Scientist: The target is ribonuclease VapC from bacteria.
Target sequence: MDPLILLDTSVLVDLLRGHEGCRTALDRAYDEGEQLAAATLTKVELLRGMRSPEKAAVRGLLDALLLVPLDDAVAERAGAYARRYRASHRGVDVPDFVIAATAAHLDAPLWTRNVRHFPMFEGLTAPY
Starting nanobody, numbered straight along the chain like the target: EVQLVESGGGLVQAGGSLRLSCVASGIEFSPFLNAWYRQPPGNERDWVATIMRDRTKYADSVKGRFTVSRDNAKNTLYLQMNSLEPEDTATYYCWDLYDNIWGQGTLVTVSS

Structure prediction before any mutation:
Amino acid sequence: MDPLILLDTSVLVDLLRGHEGCRTALDRAYDEGEQLAAATLTKVELLRGMRSPEKAAVRGLLDALLLVPLDDAVAERAGAYARRYRASHRGVDVPDFVIAATAAHLDAPLWTRNVRHFPMFEGLTAPY
Amino acid sequence: EVQLVESGGGLVQAGGSLRLSCVASGIEFSPFLNAWYRQPPGNERDWVATIMRDRTKYADSVKGRFTVSRDNAKNTLYLQMNSLEPEDTATYYCWDLYDNIWGQGTLVTVSS
């Protein structure tokens, strides 16, 4: 099975809007055999935030990704993260913990521009 | 600017084959992620197949029967459709991510 990377909303928005650094980073990931995944929570975020002209593109991108559901196992991890980090990291909220738990559940690197939202991942840097 | 033009649609009997083409024009066209969608009469547009660089993905309803490919030298996306069924009747559209554009569509009609 090819290794996965989990993309959050910040990366998917950059891709939708033609960000060159994002495209280059994704090209390298493909050369290394990575598959692209996103959490179903990220689908909620894209659908909520899309503009009318973006509807078809958002649908097309979501159809191309491996979407990972919020199941009981992910929810338990997210709850554990929330309990551990809620007091020390104001501004990090349940959606961030769900994304983090999804990545951990898959044993997949998380690609995000919002690195400070993921204190559970030491050494995390933006992919571009 | 960049335009996509689909062709190759027509009337075919069940079990038959068609090859759709989608030609991209425009000097700035830069293919990365392209897809085929279809809109059956009276229905919403449904995803059919995606190609991202050299990797492909298919809707369950078309797996094993349809093949998407791309010829970057000709700026052309293809959809080879085999073992066609009446349920495949639709207007087929190609799509490009970076330009966020659709073609105008090509009609495929599959008769019993």

Colleague: Everything said here about structure and binding comes from a structure prediction model; no assay has measured any of it.

Scientist: Trial 1 makes two replacements in the starting nanobody, R to K at position 55 in CDR2 and L to F at position 97 in CDR3. Should I expect them to leave binding to the target intact, or change it?

Colleague: Change it, for the better, by prediction. The binder's L97 only grazes the target's L15 and L16, whereas F97 lies against L15, L16, A57 and L61. R55 starts with a salt bridge to the target's D2, and K55 keeps just a slight contact with Q35. The larger aromatic ring probably suits this greasy patch, though the trial can't separate the two replacements. Both go into the parent sequence.

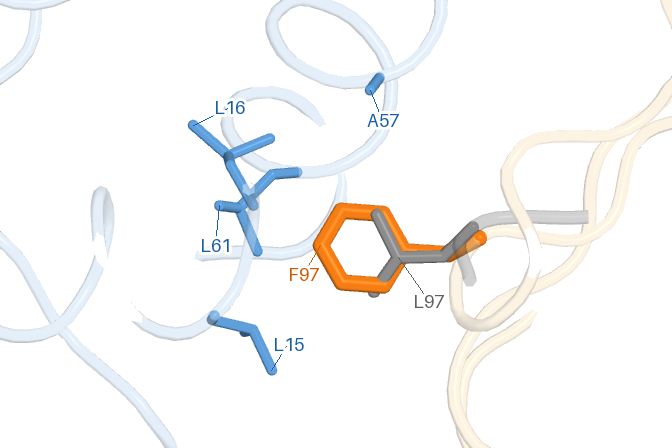
L to F at position 97, with the old side chain in gray, the new one in orange and the target's L15, L16, A57 and L61 in blue. Here and below, any dashes link polar atoms that lie close in one sampled model; the text counts only contacts that most of the models share.

Scientist: Trial 2 puts S for P at position 31 in CDR1 and Y for F at position 97. Can you tell me whether predicted binding gets worse or better?

Colleague: Worse, most likely, and by a wide margin. The model can't settle on a way for this variant to sit on the target. In the parent sequence, P31 makes only a slight contact with the target's Y30, while F97 is well buried among L15, L16, A57 and L61. Tyrosine's added polar group may be unwelcome among those nonpolar side chains, but P31S changes alongside it. The parent sequence stays as it was.

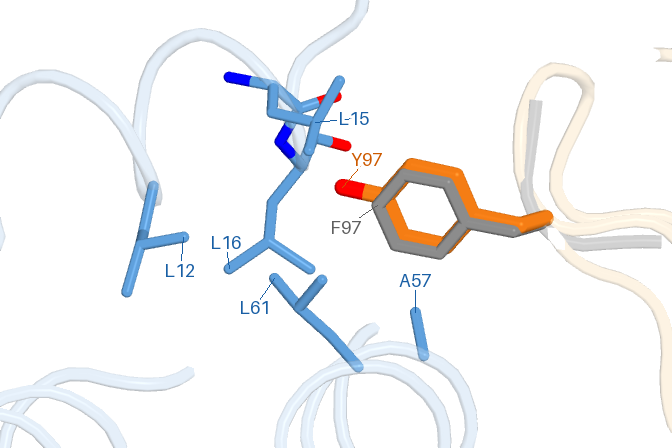
F to Y at position 97, shown with the target's L12, L15, L16, A57 and L61.

Scientist: Trial 3 pairs F to W at position 32 in CDR1 with K to Y at position 57 in CDR2. Does that give better affinity for the target than the parent sequence has?

Colleague: No, poorer predicted affinity. W32 trades F32's contact with the target's L36 for L15 and a hydrogen bond to D27. At position 57, K57's side chain hydrogen-bonds to the backbone of the target's D63; Y57 loses that and only brushes A64. Giving up that bond may be the cost, though the pair can't be untangled. Neither replacement is kept.

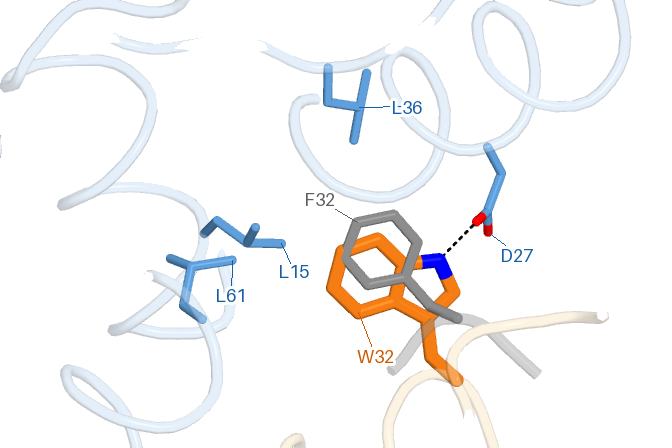
F to W at position 32, shown with the target's L15, D27, L36 and L61.

Scientist: Trial 4 has S to A at position 30 in CDR1 and W to R at position 95 in CDR3. Up, down, or flat: predicted binding after both?

Colleague: Down, and steeply. No trustworthy placement on the target emerges. S30 has just a light contact with the target's D27, but W95 covers A56, A57 and G60. A charged arginine is probably a poor exchange for a broad aromatic ring on that small, nonpolar surface. Both replacements are dropped.

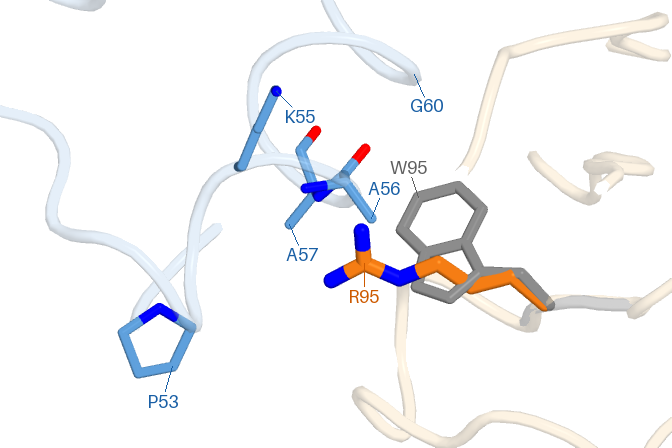
W to R at position 95, with the variant laid onto the earlier design's pose beside the target's P53, K55, A56, A57 and G60.

Scientist: Trial 5 tries P to S at position 31 again, this time with R to N at position 53 in CDR2. Should I expect binding to stay intact, or change?

Colleague: Stay intact, as far as the model can tell. S31 makes no lasting contact with the target. N53 still touches the target's Y30, as R53 does, but loses the hydrogen bond from its own backbone to that residue. Elsewhere, the backbone of the binder's Y98 gains a hydrogen bond to R23. Neither original side chain seems essential here. With no gain, the parent sequence is unchanged.

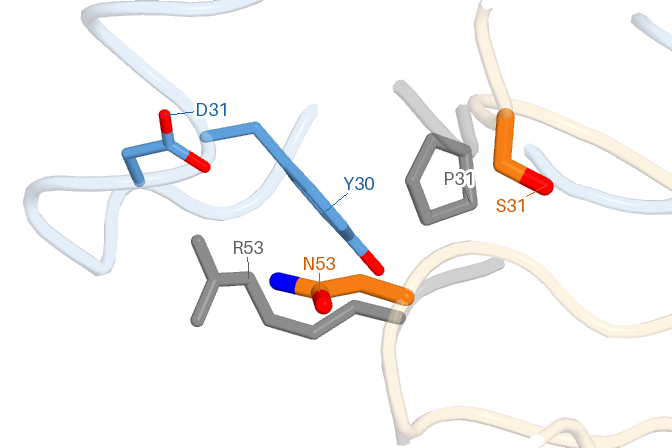
R to N at position 53 and P to S at position 31, shown with the target's Y30 and D31.

Scientist: Trial 6 combines L to I at position 33 in CDR1, T to Y at position 50 in CDR2 and F to M at position 97. Is predicted binding worse or better with this variant?

Colleague: Worse, most likely, and far worse. The model finds no dependable pose. Before the change, L33 rests on the target's L61 and A64, T50 lightly touches G60 and A64, and F97 fills the patch around L15, L16, A57 and L61. Tyrosine is much bulkier than threonine and may crowd position 50, but any of the three could be at fault. All are discarded.

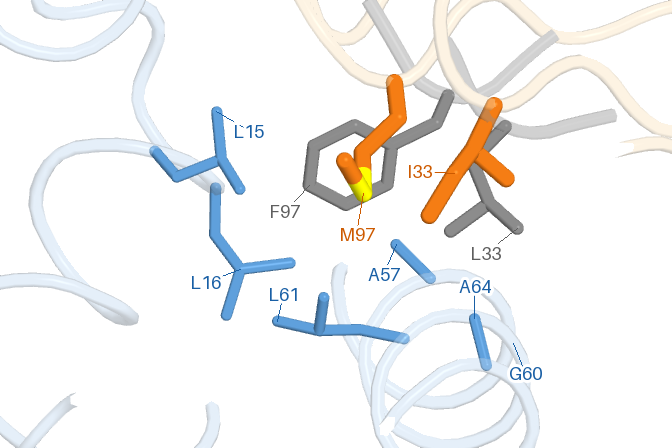
F to M at position 97 and L to I at position 33, shown with the target's L15, L16, A57, G60, L61 and A64.

Scientist: Trial 7 is a single replacement, K to R at position 57. Does it give better affinity for the target than the parent sequence has?

Colleague: No, about equal affinity is predicted. R57 repeats what K57 does: its side chain hydrogen-bonds to the backbone of the target's D63 and rests against that residue. Both side chains are long and positively charged, which probably explains the match. K57 stays in the parent sequence.

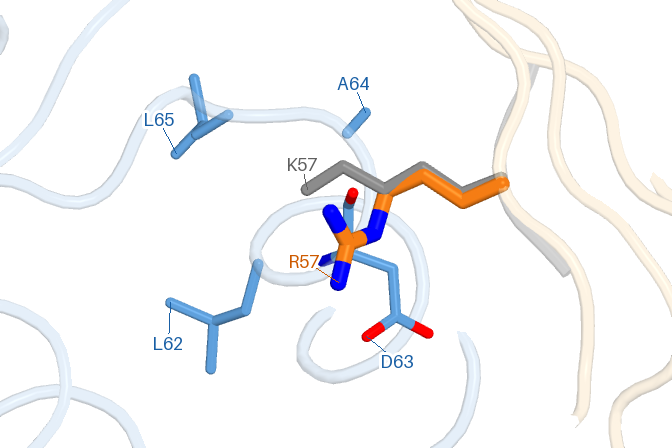
K to R at position 57, shown with the target's L62, D63, A64 and L65.

Scientist: Trial 8 brings R to K at position 53, F to L at position 97 and Y to H at position 98 in CDR3. Up, down, or flat?

Colleague: Down, by prediction. K53 keeps the contact with the target's Y30 but not the backbone hydrogen bond. L97 holds on to L15 and L61 while losing L16 and A57. H98 still touches R23 and hydrogen-bonds to D27, but no longer reaches L15. The smaller leucine probably covers too little of the greasy patch, though three replacements share the blame. None is carried forward.

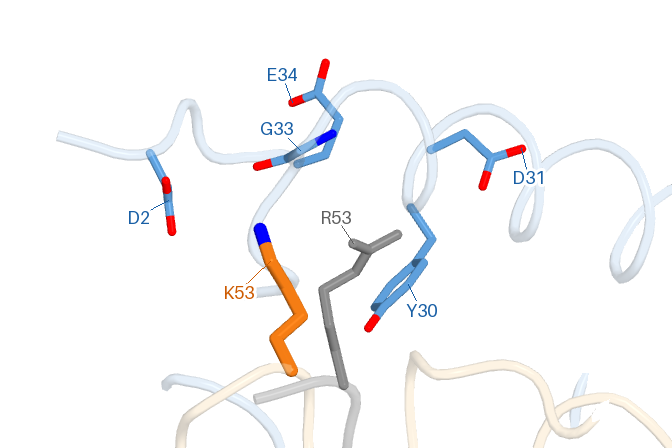
R to K at position 53, shown with the target's D2, Y30, D31, G33 and E34.

Scientist: Trial 9 has L to W at position 33 and Y to E at position 98. Should I expect binding to hold, or change?

Colleague: Change, much for the worse in the model, which can't place the variant reliably. L33 sits against the target's L61 and A64; Y98 touches L15, R23 and D27, with a hydrogen bond to D27. Tryptophan may simply be too large for the space leucine fills, but Y98E could matter as well. The parent sequence stands.

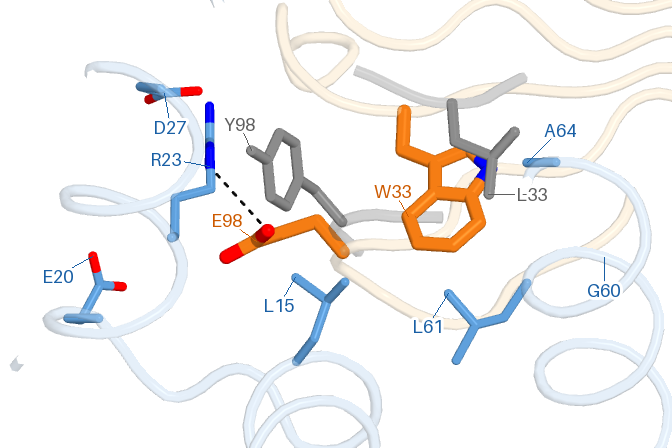
L to W at position 33 and Y to E at position 98, shown with the target's L15, E20, R23, D27, G60, L61 and A64.

Scientist: Trial 10 changes only position 53, from R to W. Does predicted binding get worse or better?

Colleague: Better, most likely. R53 touches the target's Y30 and hydrogen-bonds to it through its backbone. W53 spreads over L26, Y30 and L36 instead. The binder's Y98 loses its hydrogen bond to D27, yet the balance is still favorable. A broad aromatic side chain probably suits this largely nonpolar surface, and here the replacement stands alone, so the gain belongs to it. W53 joins the parent sequence.

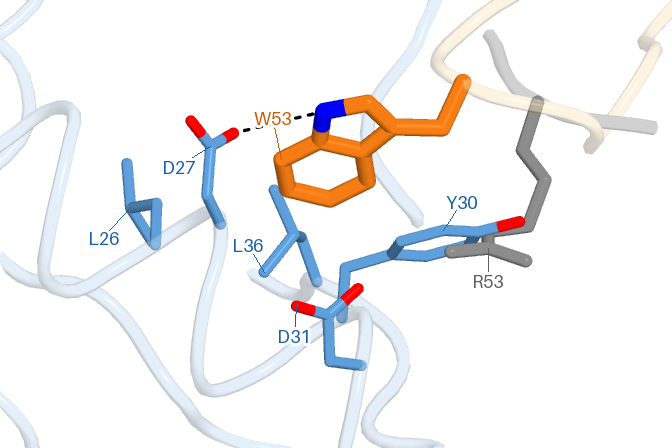
R to W at position 53, shown with the target's L26, D27, Y30, D31 and L36.

Scientist: Trial 11 takes K to R at position 57 together with W to Y at position 95. Does the pair give better affinity than the parent sequence has?

Colleague: No, poorer affinity is predicted. K57 now hydrogen-bonds to the backbone of both D63 and L65 on the target; R57 keeps only the D63 bond, while touching D63 and A64. Y95 stays against A56 and A57 and adds a side-chain hydrogen bond to A57's backbone, but leaves G60. With gains and losses this mixed, the contacts don't clearly explain the result. Both are set aside.

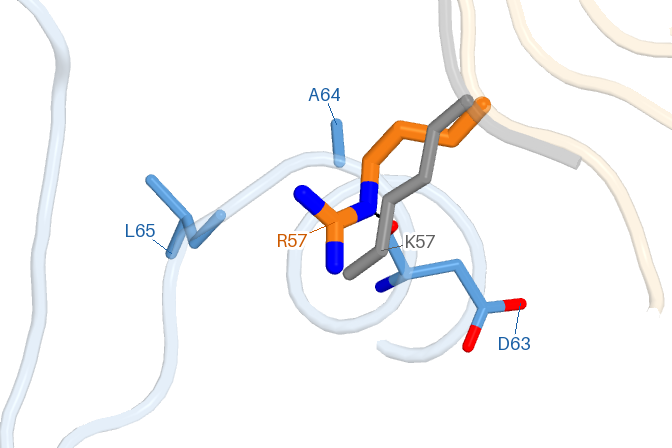
K to R at position 57, shown with the target's D63, A64 and L65.

Scientist: Trial 12 repeats K to R at position 57 and W to Y at position 95, and adds Y to D at position 98. Up, down, or flat?

Colleague: Up, by prediction. D98 forms a salt bridge with the target's R23, where Y98 only made contact. R57 and Y95 again hydrogen-bond to the backbones of D63 and A57. The only difference from trial 11 is Y98D, so within this combination it turns a loss into a gain, probably through the pairing of opposite charges. All three replacements enter the parent sequence.

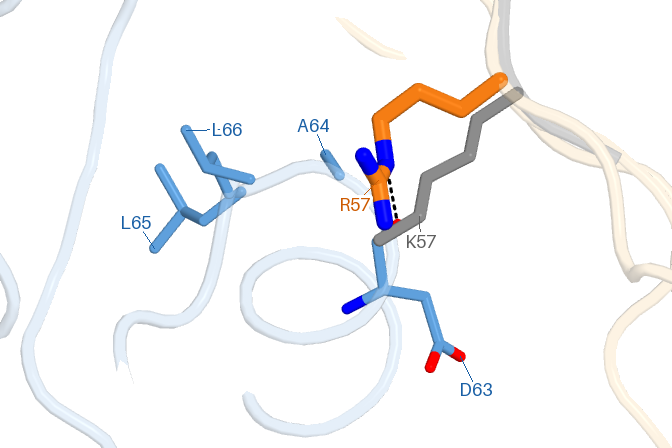
K to R at position 57, shown with the target's D63, A64, L65 and L66.

Scientist: Trial 13 makes D to Q at position 54 in CDR2, Y to S at position 95 and D to P at position 98. Should I expect binding to stay intact, or change?

Colleague: Change, for the worse, in the model's view, and the binder shifts on the target. Q54 does well locally, touching Y30 and hydrogen-bonding to the backbone of A64. But S95 has no lasting contact, and P98 only skims L16 and A57. Proline carries no charge to pair with R23, a likely part of the loss. L33 also leaves L61 and A64. The parent sequence remains.

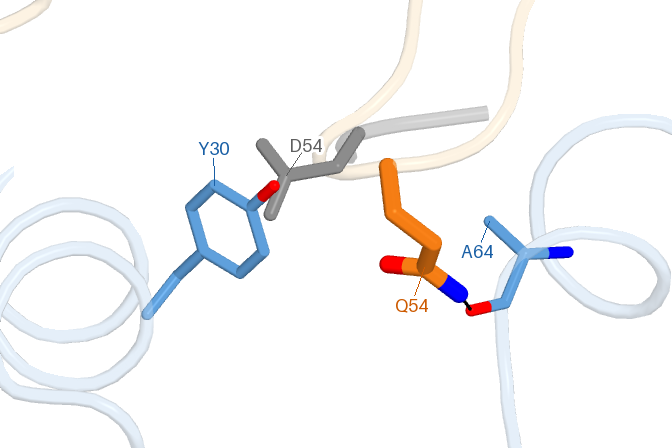
D to Q at position 54, with the old binder laid onto the new pose beside the target's Y30 and A64.

Scientist: Trial 14 combines D to L at position 54, R to N at position 57 and F to L at position 97. Worse or better?

Colleague: Worse, most likely, and by a lot; no credible pose comes out. The parent sequence has D54 hydrogen-bonded to the target's Y30, R57 bonded to D63's backbone and F97 against L15, L16 and A57. Leucine's side chain can't hydrogen-bond as D54's does, which may contribute, but the three changes can't be separated. None is kept.

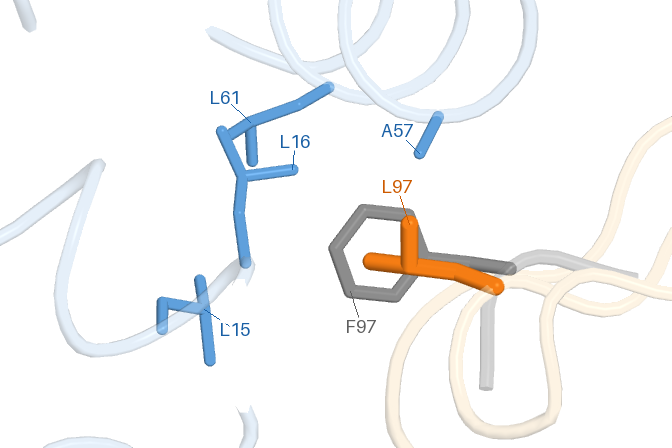
F to L at position 97, shown with the target's L15, L16, A57 and L61.

Scientist: Trial 15 tries L to F at position 33, T to N at position 50 and D to L at position 54. Is the affinity better than the parent sequence's?

Colleague: No, far poorer affinity is predicted, again without a pose to rely on. L33 touches the target's G60, L61 and A64, T50 touches A64, and D54 hydrogen-bonds to Y30. Phenylalanine may be too bulky at position 33, but D54L also returns here, so the cause stays open. The parent sequence is untouched.

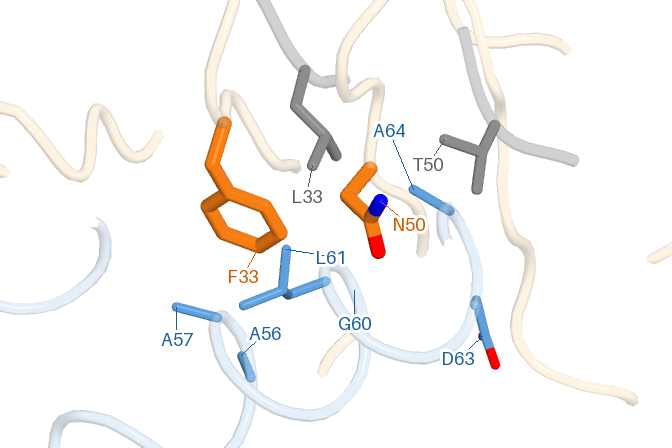
L to F at position 33 and T to N at position 50, shown with the target's A56, A57, G60, L61, D63 and A64.

Scientist: Trial 16 has F to L at position 29 in CDR1 and L to I at position 33. Up, down, or flat?

Colleague: Up, by prediction. Position 29 has no lasting contact with the target before or after. I33 keeps L61 and A64 but gives up G60. Elsewhere, the backbone of the binder's R45 gains a hydrogen bond to R59, and D54 now rests against Y30 as well. Isoleucine is as nonpolar as leucine and similar in size, so the fit at 33 is unsurprising, but the contacts don't show which replacement brings the gain. Both are carried forward.

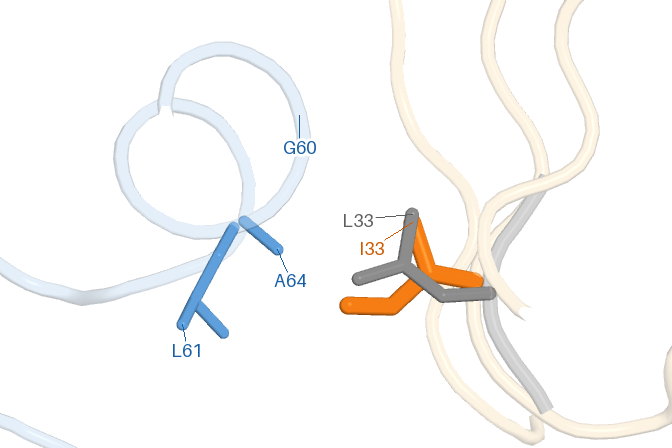
L to I at position 33, shown with the target's G60, L61 and A64.

Scientist: Trial 17 puts V for T at position 50 and F for Y at position 95. Should I expect binding to stay intact, or change?

Colleague: Change, much for the worse, according to the model. V50 still touches the target's A64. F95 covers A56 and A57 but lacks the hydroxyl group, so Y95's side-chain hydrogen bond to A57's backbone is gone. That may be part of the cost, although the binder's N100 now bonds to the same backbone, and the contacts hardly account for so large a drop. Neither replacement is adopted.

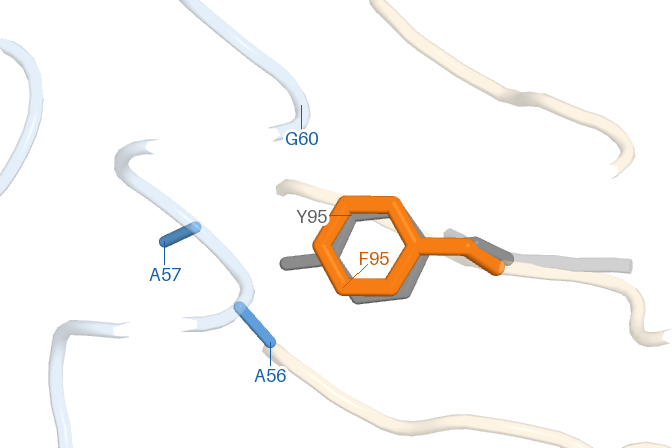
Y to F at position 95, shown with the target's A56, A57 and G60.

Scientist: Which sequence is best overall, then?

Colleague: The one from trial 16, predicted to bind far better than the starting nanobody.
Best design: EVQLVESGGGLVQAGGSLRLSCVASGIELSPFINAWYRQPPGNERDWVATIMWDKTRYADSVKGRFTVSRDNAKNTLYLQMNSLEPEDTATYYCYDFDDNIWGQGTLVTVSS

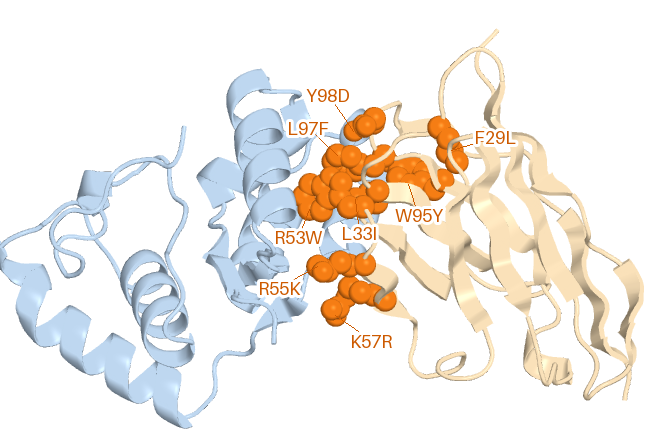
The whole complex, with the target in pale blue, the binder in pale orange and the side chains that differ from the start as orange spheres.

Scientist: What does this target want from a binder?

Colleague: The predictions favor nonpolar side chains over its greasy helical surface, with a few polar or charged partners around them. The clearest single lesson is W53, an aromatic side chain over L26, Y30 and L36. F97 looks like the best fit against L15, L16 and A57; tyrosine, methionine and leucine there all sit in losing variants, though never alone.

At position 98, aspartate pairs with R23, and its benefit shows in the context of R57 and Y95. Glutamate isn't a proven substitute: its one trial fails alongside L33W. At 95, tyrosine serves the final design by touching A56 and bonding to A57's backbone, while arginine, serine and phenylalanine all appear in losing combinations.

Position 33 favors a compact aliphatic side chain, leucine or isoleucine, against L61 and A64; tryptophan and phenylalanine are best avoided. Position 57 favors a long, positive side chain, lysine or arginine, that can reach the backbone of D63. It is also sensible to keep D54 for Y30 and T50 beside A64, since every variant that changes either one is predicted to lose, always with other replacements present. K55 completes the set, with a salt bridge to D2 in the final model.

So the predictions favor filling the greasy patches, matching R23 with a negative charge, and avoiding bulk at position 33 or lost hydrogen-bonding groups at 54 and 95.